Antibody Fv variants against the GapA-binding peptide SR1P

The target, SR1P from Bacillaceae: MEANKKWLSIPKEIRSELINNVFCRNCSDVVAIESFTIEDNQFGIVLKGKCQQCGHAVARVIESE

The starting Fv, numbered sequentially along its heavy (H:) and light (L:) chains: VH: QITLKESGPTLVKPTQTLTLTCTFSGFSLTDIGMHLSWIRQPPGKALEWLALIMDNGEKRNNPSLKSRLTVTKDTSKNQVVLTMTNMDPVDTATYYCARNFNIYYFDYWGQGTLVTVSS VL: DIQMTQSPSSLSTSVGDRVTITCRASQGNGKGLAWYQQKPGKAPKLLIYEAFILRSGVASRFSGSGSGTDFTFTISSLQPEDVATYFCQQFYRMVFTFGQGTKLEIK

Co-folded model of the target and the binder:
């Protein structure tokens, strides 16, 4: 709940940029994340989901503020 | 508070192996999205990325340096070690360790250590 | 090889002036571009990531723009504390590539 509020507080255009800039270890490239959940961590929030190209697990940390 | 500090010898002779240690605090290399790189800067020249060790232990080396580089981590000590073989005077530089943020960017840097290679 | 070319290599201007520095990548995907400030004897400091996003705590006079292989860094009104070397950095195909830097001085 709190992590979702932090995520939704980010402007829609920035959120779109963030989901399209995730590192995939299997592809060794920047990919889009899909089917993701949003979690709190000590640095802000983490998007955890799947690589759009290969389906492997990927994550992106988003710094608070 | 996030800090990183490089330690190791400041003088090395040609052909010797350089070993540098990065000691860090305020994060763990087991935290998701937290990775560490070594980067060097010859006096008056551009920065050059050397090697990366990821949160899951995967490693990547700058391909221009081939197999000269080895990077390892000791998560119990919050340390990463760089080993660089066959040092040459052209390798004289300030060596930095830096945290990778989401792999792309270097958001926290150590102060750097100057390593001089001379005969 | 991937190369990052900055222009100009050095710049001398006055307090209050607008400063513009460009960075061109020989290859790239328009993603993962960062700008750093480095003062003599100090480690680099990350100012801008993803081409235009200011890091928390960075003064609003700094900005970035661009896409593809061409990027611009701007200081809207130069301050005395901005004397430093500035450089760009790209992550592309598992390689981190830095620009050669732009040395900024005050007349």

All structures and binding outcomes here come from computed models of the complex, not from measurements.

1. The first variant is H:G33→E/L:G32→T. H:G33 grazes target V61 (target residues carry no prefix), and L:G32 has no lasting contact. Upon these edits, the complex is predicted to form more readily, and the variant becomes the parent sequence. H:E33 forms a salt bridge with R25 and rests against A59 and V61, while L:T32 brushes N21 and V30. The glutamate probably matters more, adding both surface and complementary charge.

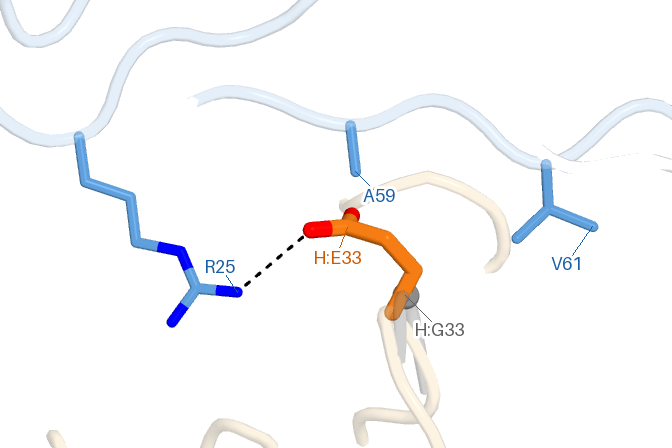
H:G33→E near R25, A59 and V61, with the old residue gray, the new one orange and the target blue. Throughout, dashed lines are the polar contacts of just the one model drawn; only those that persist from model to model count as bonds in the text.

2. In H:N102→Y/H:Y104→W, the original asparagine lies against R60 and hydrogen-bonds to the V61 backbone, while the original tyrosine bonds to N21 and the backbone of V22 and F23. In brief, the pair seems to hurt predicted binding and is dropped. H:Y102 bonds to the backbone of F23 and A59 instead, and H:W104 makes contact without hydrogen bonds. Losing the hold on V61 is a plausible cause.

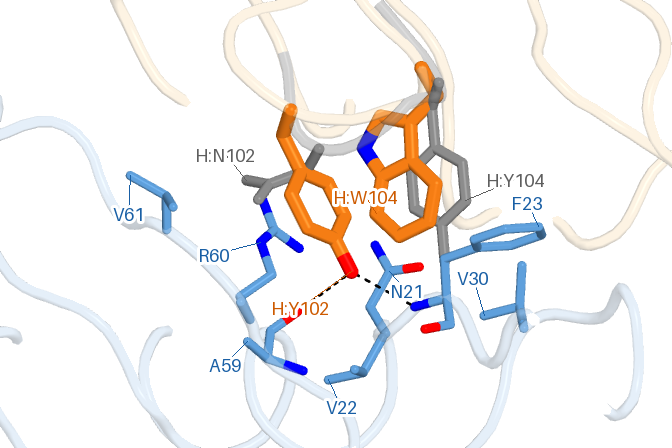
H:N102→Y/H:Y104→W with target N21, F23, R60 and V61.

3. Let's talk about H:I32→L/H:Y105→I/L:I53→Y/L:R55→V. H:I32 touches V46, K48 and A59, L:R55 pairs with E63, H:Y105 skims N21, and L:I53 skims I14 and L18. The set hurts modelled binding, so the parent sequence stays. H:L32 retains only A59, and L:V55 releases E63, which H:R99 picks up. H:Y104 also loses hydrogen bonds. Small losses may add up, but the contacts single out no edit.

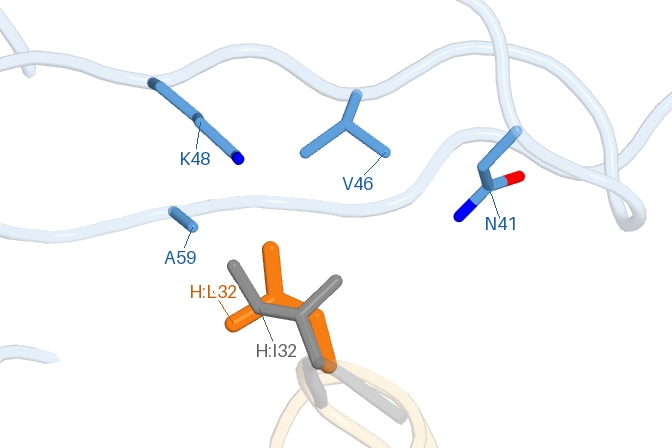
H:I32→L with target V46, K48 and A59.

4. H:E33→R/L:F52→L/L:I53→S alters the glutamate paired with R25 and the light-chain residues along the target helix at I14, E17 and L18. With these edits, the complex is expected to form less readily, and they are discarded. H:R33 bonds to the A59 backbone but puts positive charge beside R25, and both new light-chain residues leave the helix. Repulsion and lost nonpolar contact could each contribute.

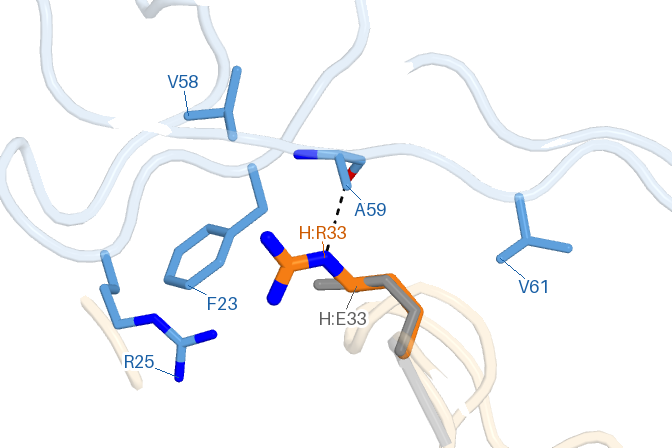
H:E33→R with target R25, A59 and V61.

5. Next is H:F27→R/L:N29→D/L:K31→N/L:M94→T. Beforehand, H:F27 lies on F43, L:N29 grazes V30, the L:K31 backbone bonds to N21, and L:M94 covers F23 and S28. At a glance, predicted binding suffers badly, and the parent sequence stands. H:R27 turns to Q42, L:T94 gives up F23, and the other new residues touch little or nothing. Stripping hydrophobic partners from the target's phenylalanines is the likely cost.

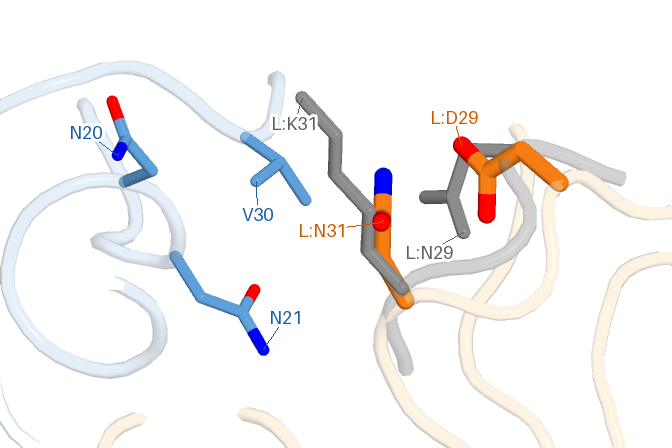
L:N29→D/L:K31→N with target N20, N21 and V30.

6. Consider H:N102→Q/L:E50→N/L:M94→K. H:N102 holds the V61 backbone, L:E50 pairs with R60, and L:M94 meets F23 and S28. The variant weakens computed binding and is not kept. H:Q102 bonds to R60 but loses V61, L:N50 trades the salt bridge for hydrogen bonds to E17 and N21, and L:K94 retains only S28. Glutamine may be too long for the backbone bond, though the other losses could matter as much.

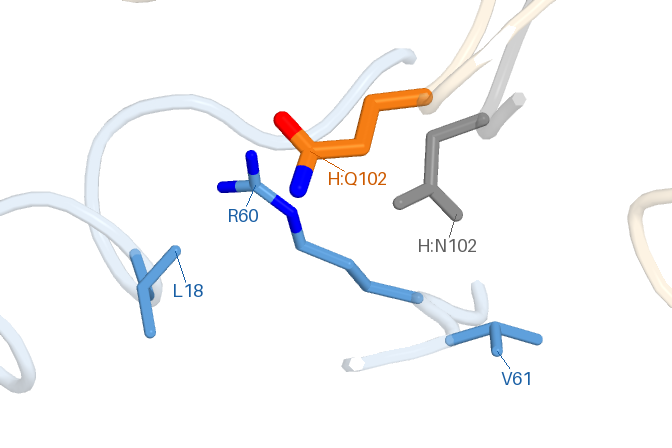
H:N102→Q with target L18, R60 and V61.

7. In H:E58→R/H:F101→L/H:I103→V/L:F96→Y, the old heavy-chain residues respectively brush R25, lean on V61 and lean on F23, while L:F96 has no regular partner. Upon these edits, the modelled complex forms more readily, giving a new parent sequence. H:R58 hydrogen-bonds to the R25 backbone, H:L101 reaches E63 as well as V61, H:V103 keeps F23, and L:Y96 stays clear. The backbone bond may explain why an arginine suits this spot despite R25's charge, although no edit is isolated.

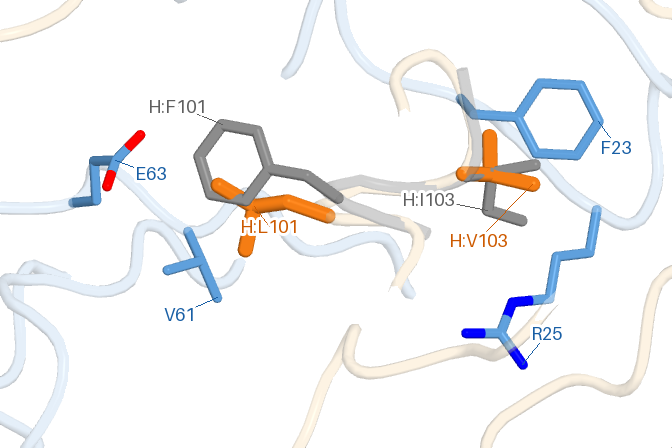
H:F101→L/H:I103→V with target F23, V61 and E63.

8. H:N56→T/L:T32→A/L:F91→T replaces an asparagine bonded to R25, a threonine skimming N21 and V30, and a ring set against F23. In short, it seems to hurt predicted binding greatly and is set aside. H:T56 only grazes R25, both new light-chain residues lose contact, and L:K31 loses its bonds to N20 and N21. A small polar threonine probably cannot replace the ring beside F23.

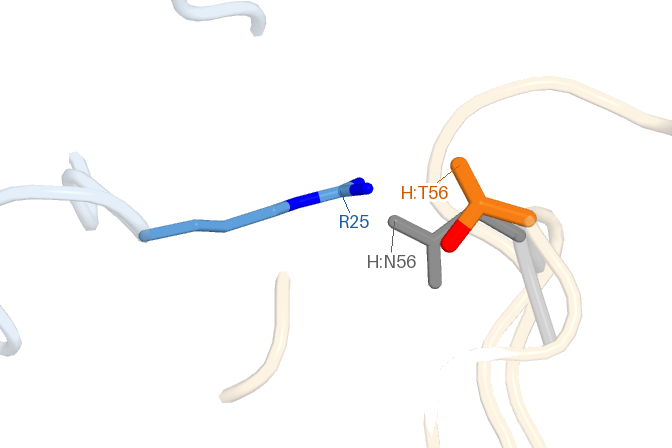
H:N56→T with target R25.

9. Let's turn to H:G26→V/H:H35→E/H:R99→W/L:F52→Y. H:G26 and H:R99 lightly touch F43, H:H35 lightly touches R25, and L:F52 rests on I14 and E17. The set lowers predicted binding, leaving the parent sequence unchanged. H:E35 gains a salt bridge with R25, but H:V26 and H:W99 find no partner, L:Y52 loses I14, and H:I32 leaves V46 and A59. The lost hydrophobic contact may outweigh the new charge pair.

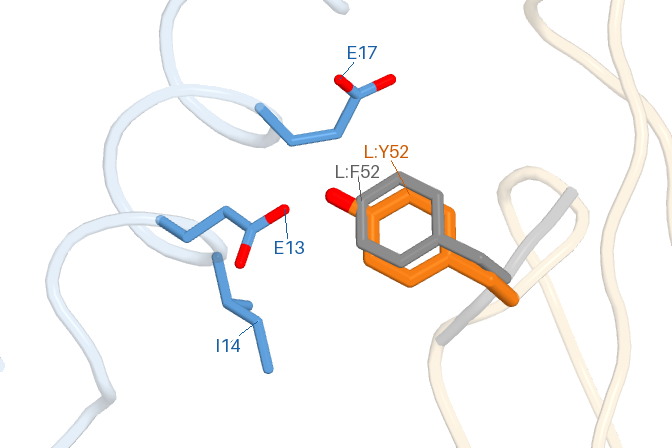
L:F52→Y with target E13, I14 and E17.

10. H:F27→M/H:E33→N/H:N102→G/L:R55→Y changes residues that engage F43, R25, the V61 backbone and E63, respectively. Upon these edits, the complex is predicted to form far less readily, and none is retained. The Fv sits differently on the target, with H:N33 just reaching R25 and the other new residues out of contact. Removing several anchors together probably undermines the earlier arrangement.

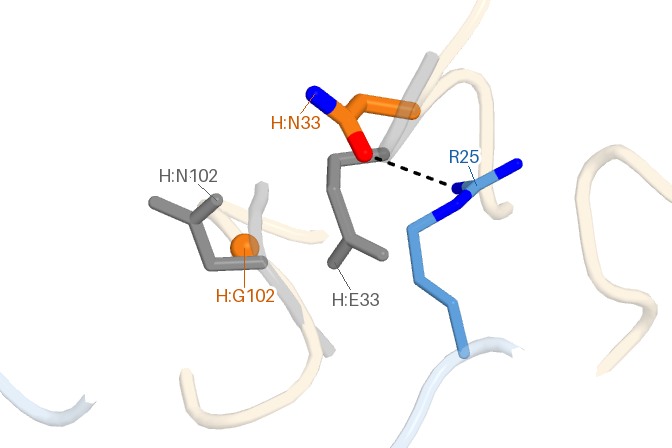
H:E33→N/H:N102→G near target R25, with the parent Fv laid onto the variant's pose.

11. In H:Y105→I/L:Y92→R, the heavy-chain tyrosine brushes N21 and R60, and the light-chain one has no stable contact. On a quick pass, the pair seems binding-neutral in the model, so the parent sequence stays. Neither new residue engages the target. Elsewhere, L:K31 gains a salt bridge with E17, H:Y104 shifts a hydrogen bond from N21 to R60, and H:N56 loses its bond to R25. These exchanges may cancel.

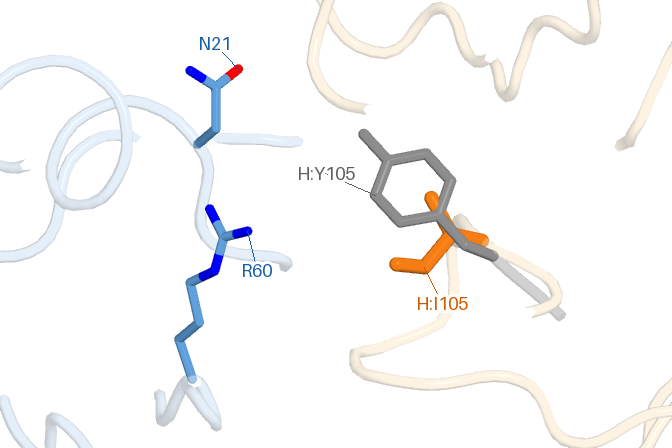
H:Y105→I with target N21 and R60.

12. Let's look at H:R99→E/H:Y104→R/L:R55→L/L:S56→G. H:R99 grazes F43, H:Y104 bonds along N21 to F23, L:R55 pairs with E63, and L:S56 touches E65. The variant sharply reduces predicted binding and is dropped. The model cannot place the Fv reliably, so no new contacts can be read. Negative charge near E63 or positive charge near R60 might be responsible, but that is conjecture.

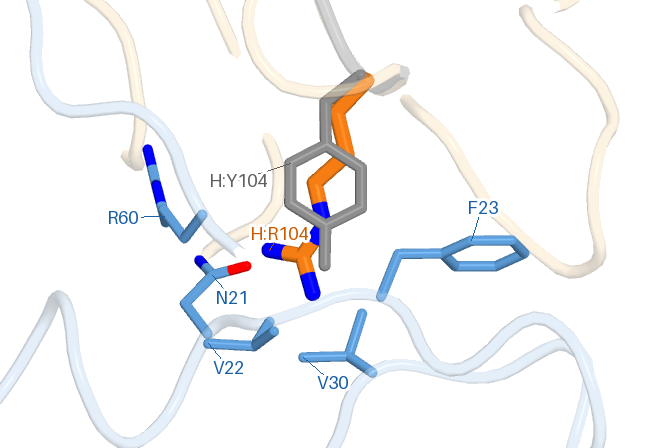
H:Y104→R laid onto the parent's pose, with target N21, F23, V30 and R60.

13. H:F27→Y/H:M34→W edits residues that both sit against F43, with the methionine also touching V61. With this pair, the computed complex forms less readily, and the parent sequence holds. H:Y27 keeps only a faint contact with F43, while H:W34 keeps F43 but loses V61. H:D31 also moves from F43 to Q42. This hydrophobic patch seems to have little tolerance for an added hydroxyl, extra bulk, or the two together.

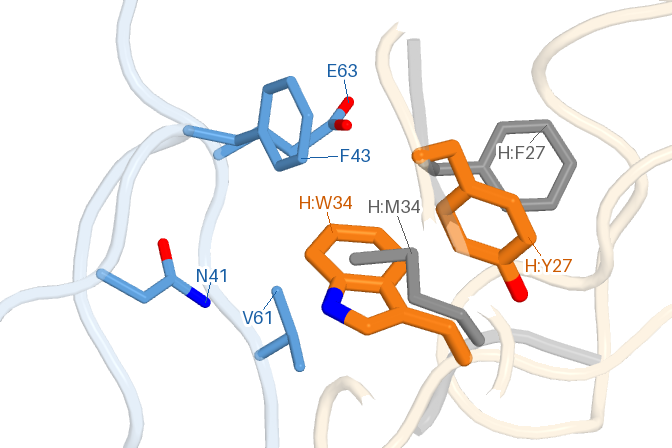
H:F27→Y/H:M34→W with target F43 and V61.

14. In H:N56→D/H:Y104→T/H:Y105→I, the asparagine starts out bonded to R25, H:Y104 bonds along N21 to F23 and covers V30, and H:Y105 skims N21 and R60. In brief, the set seems to help predicted binding and becomes the parent sequence. H:D56 forms a salt bridge with R25, H:T104 merely grazes V30, and H:I105 stays clear. Nearby, H:M54, H:R58 and L:T32 settle against F23, R25 and V30, respectively. The charge pair and closer fit probably offset the lost tyrosine contacts, which looked important but are dispensable here.

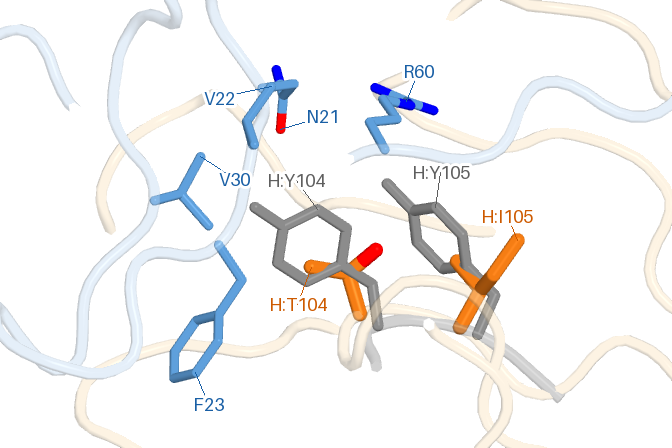
H:Y104→T/H:Y105→I with target N21, F23, V30 and R60.

15. Let's talk about H:I32→L/L:Y92→R. H:I32 rests on V46 and A59, while L:Y92 has no lasting partner. The pair leaves predicted binding about the same and is not carried forward. H:L32 keeps only A59, and L:R92 brushes D29. Since L:Y92→R was also part of neutral variant 11, the simplest reading is that both edits are tolerated, and that leucine alone is unlikely to explain variant 3.

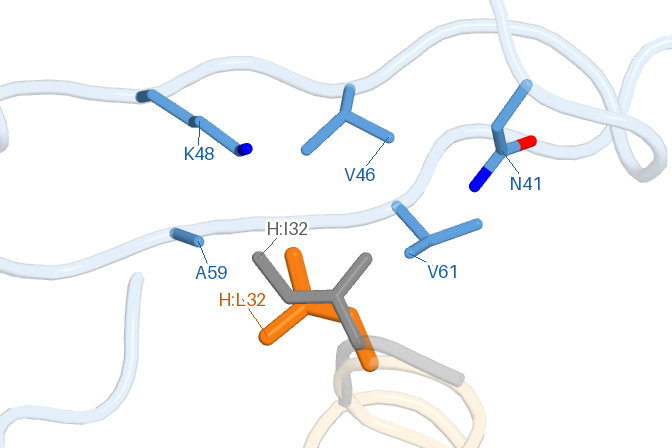
H:I32→L with target V46, A59 and V61.

16. In H:R58→E/L:T32→Y/L:Y92→E/L:Y96→F, the old arginine holds the R25 backbone, the threonine touches V30, and neither original tyrosine engages the target. Upon these edits, the complex is predicted to form far less readily, so the parent sequence remains. L:Y32 gains a bond to the F23 backbone, but H:E58 loses R25, and L:E92 and L:F96 touch nothing. H:M54 also leaves F23. The lost arginine contact, or displacement by the bulky tyrosine, may be the cause.

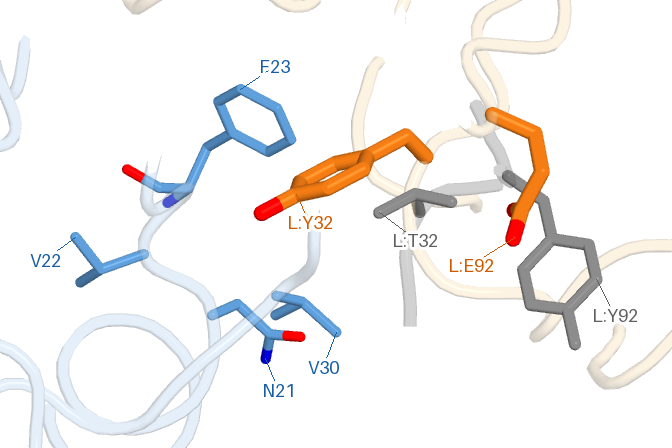
L:T32→Y/L:Y92→E with target N21, F23 and V30.

The best design is variant 14, which also carries the edits of variants 1 and 7 and is predicted to bind far better than the start, with a confidently modelled interface: VH: QITLKESGPTLVKPTQTLTLTCTFSGFSLTDIEMHLSWIRQPPGKALEWLALIMDDGRKRNNPSLKSRLTVTKDTSKNQVVLTMTNMDPVDTATYYCARNLNVTIFDYWGQGTLVTVSS VL: DIQMTQSPSSLSTSVGDRVTITCRASQGNGKTLAWYQQKPGKAPKLLIYEAFILRSGVASRFSGSGSGTDFTFTISSLQPEDVATYFCQQFYRMVYTFGQGTKLEIK

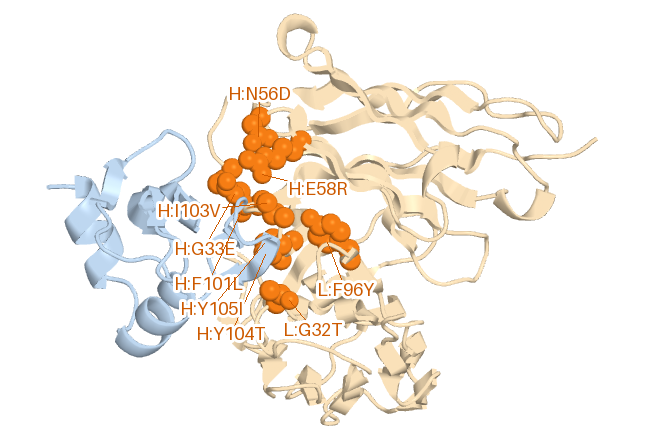
The final complex, with the target pale blue, the Fv pale orange and side chains that differ from the start as orange spheres.

What does SR1P want from a binder? The predictions favor acidic side chains around R25, at H:33, H:55 and H:56, with H:R58 reaching its backbone. They favor hydrophobic cover for F43 from H:F27 and H:M34, and for F23 from L:F91, L:M94, H:M54 and H:V103. Along the strand from A59 to E63, they favor aliphatic residues at H:32 and H:101, the short amide of H:N102 at the V61 backbone, and L:E50 opposite R60. Nonpolar L:F52 and L:I53 suit the helix, and a compact L:T32 suits V30.

The predictions disfavor variants that put positive charge at H:33, replace H:F27 or H:N102, or make L:91 or L:94 polar, whereas H:104 and H:105 need not be aromatic. Because every variant combines edits, these preferences remain inferences.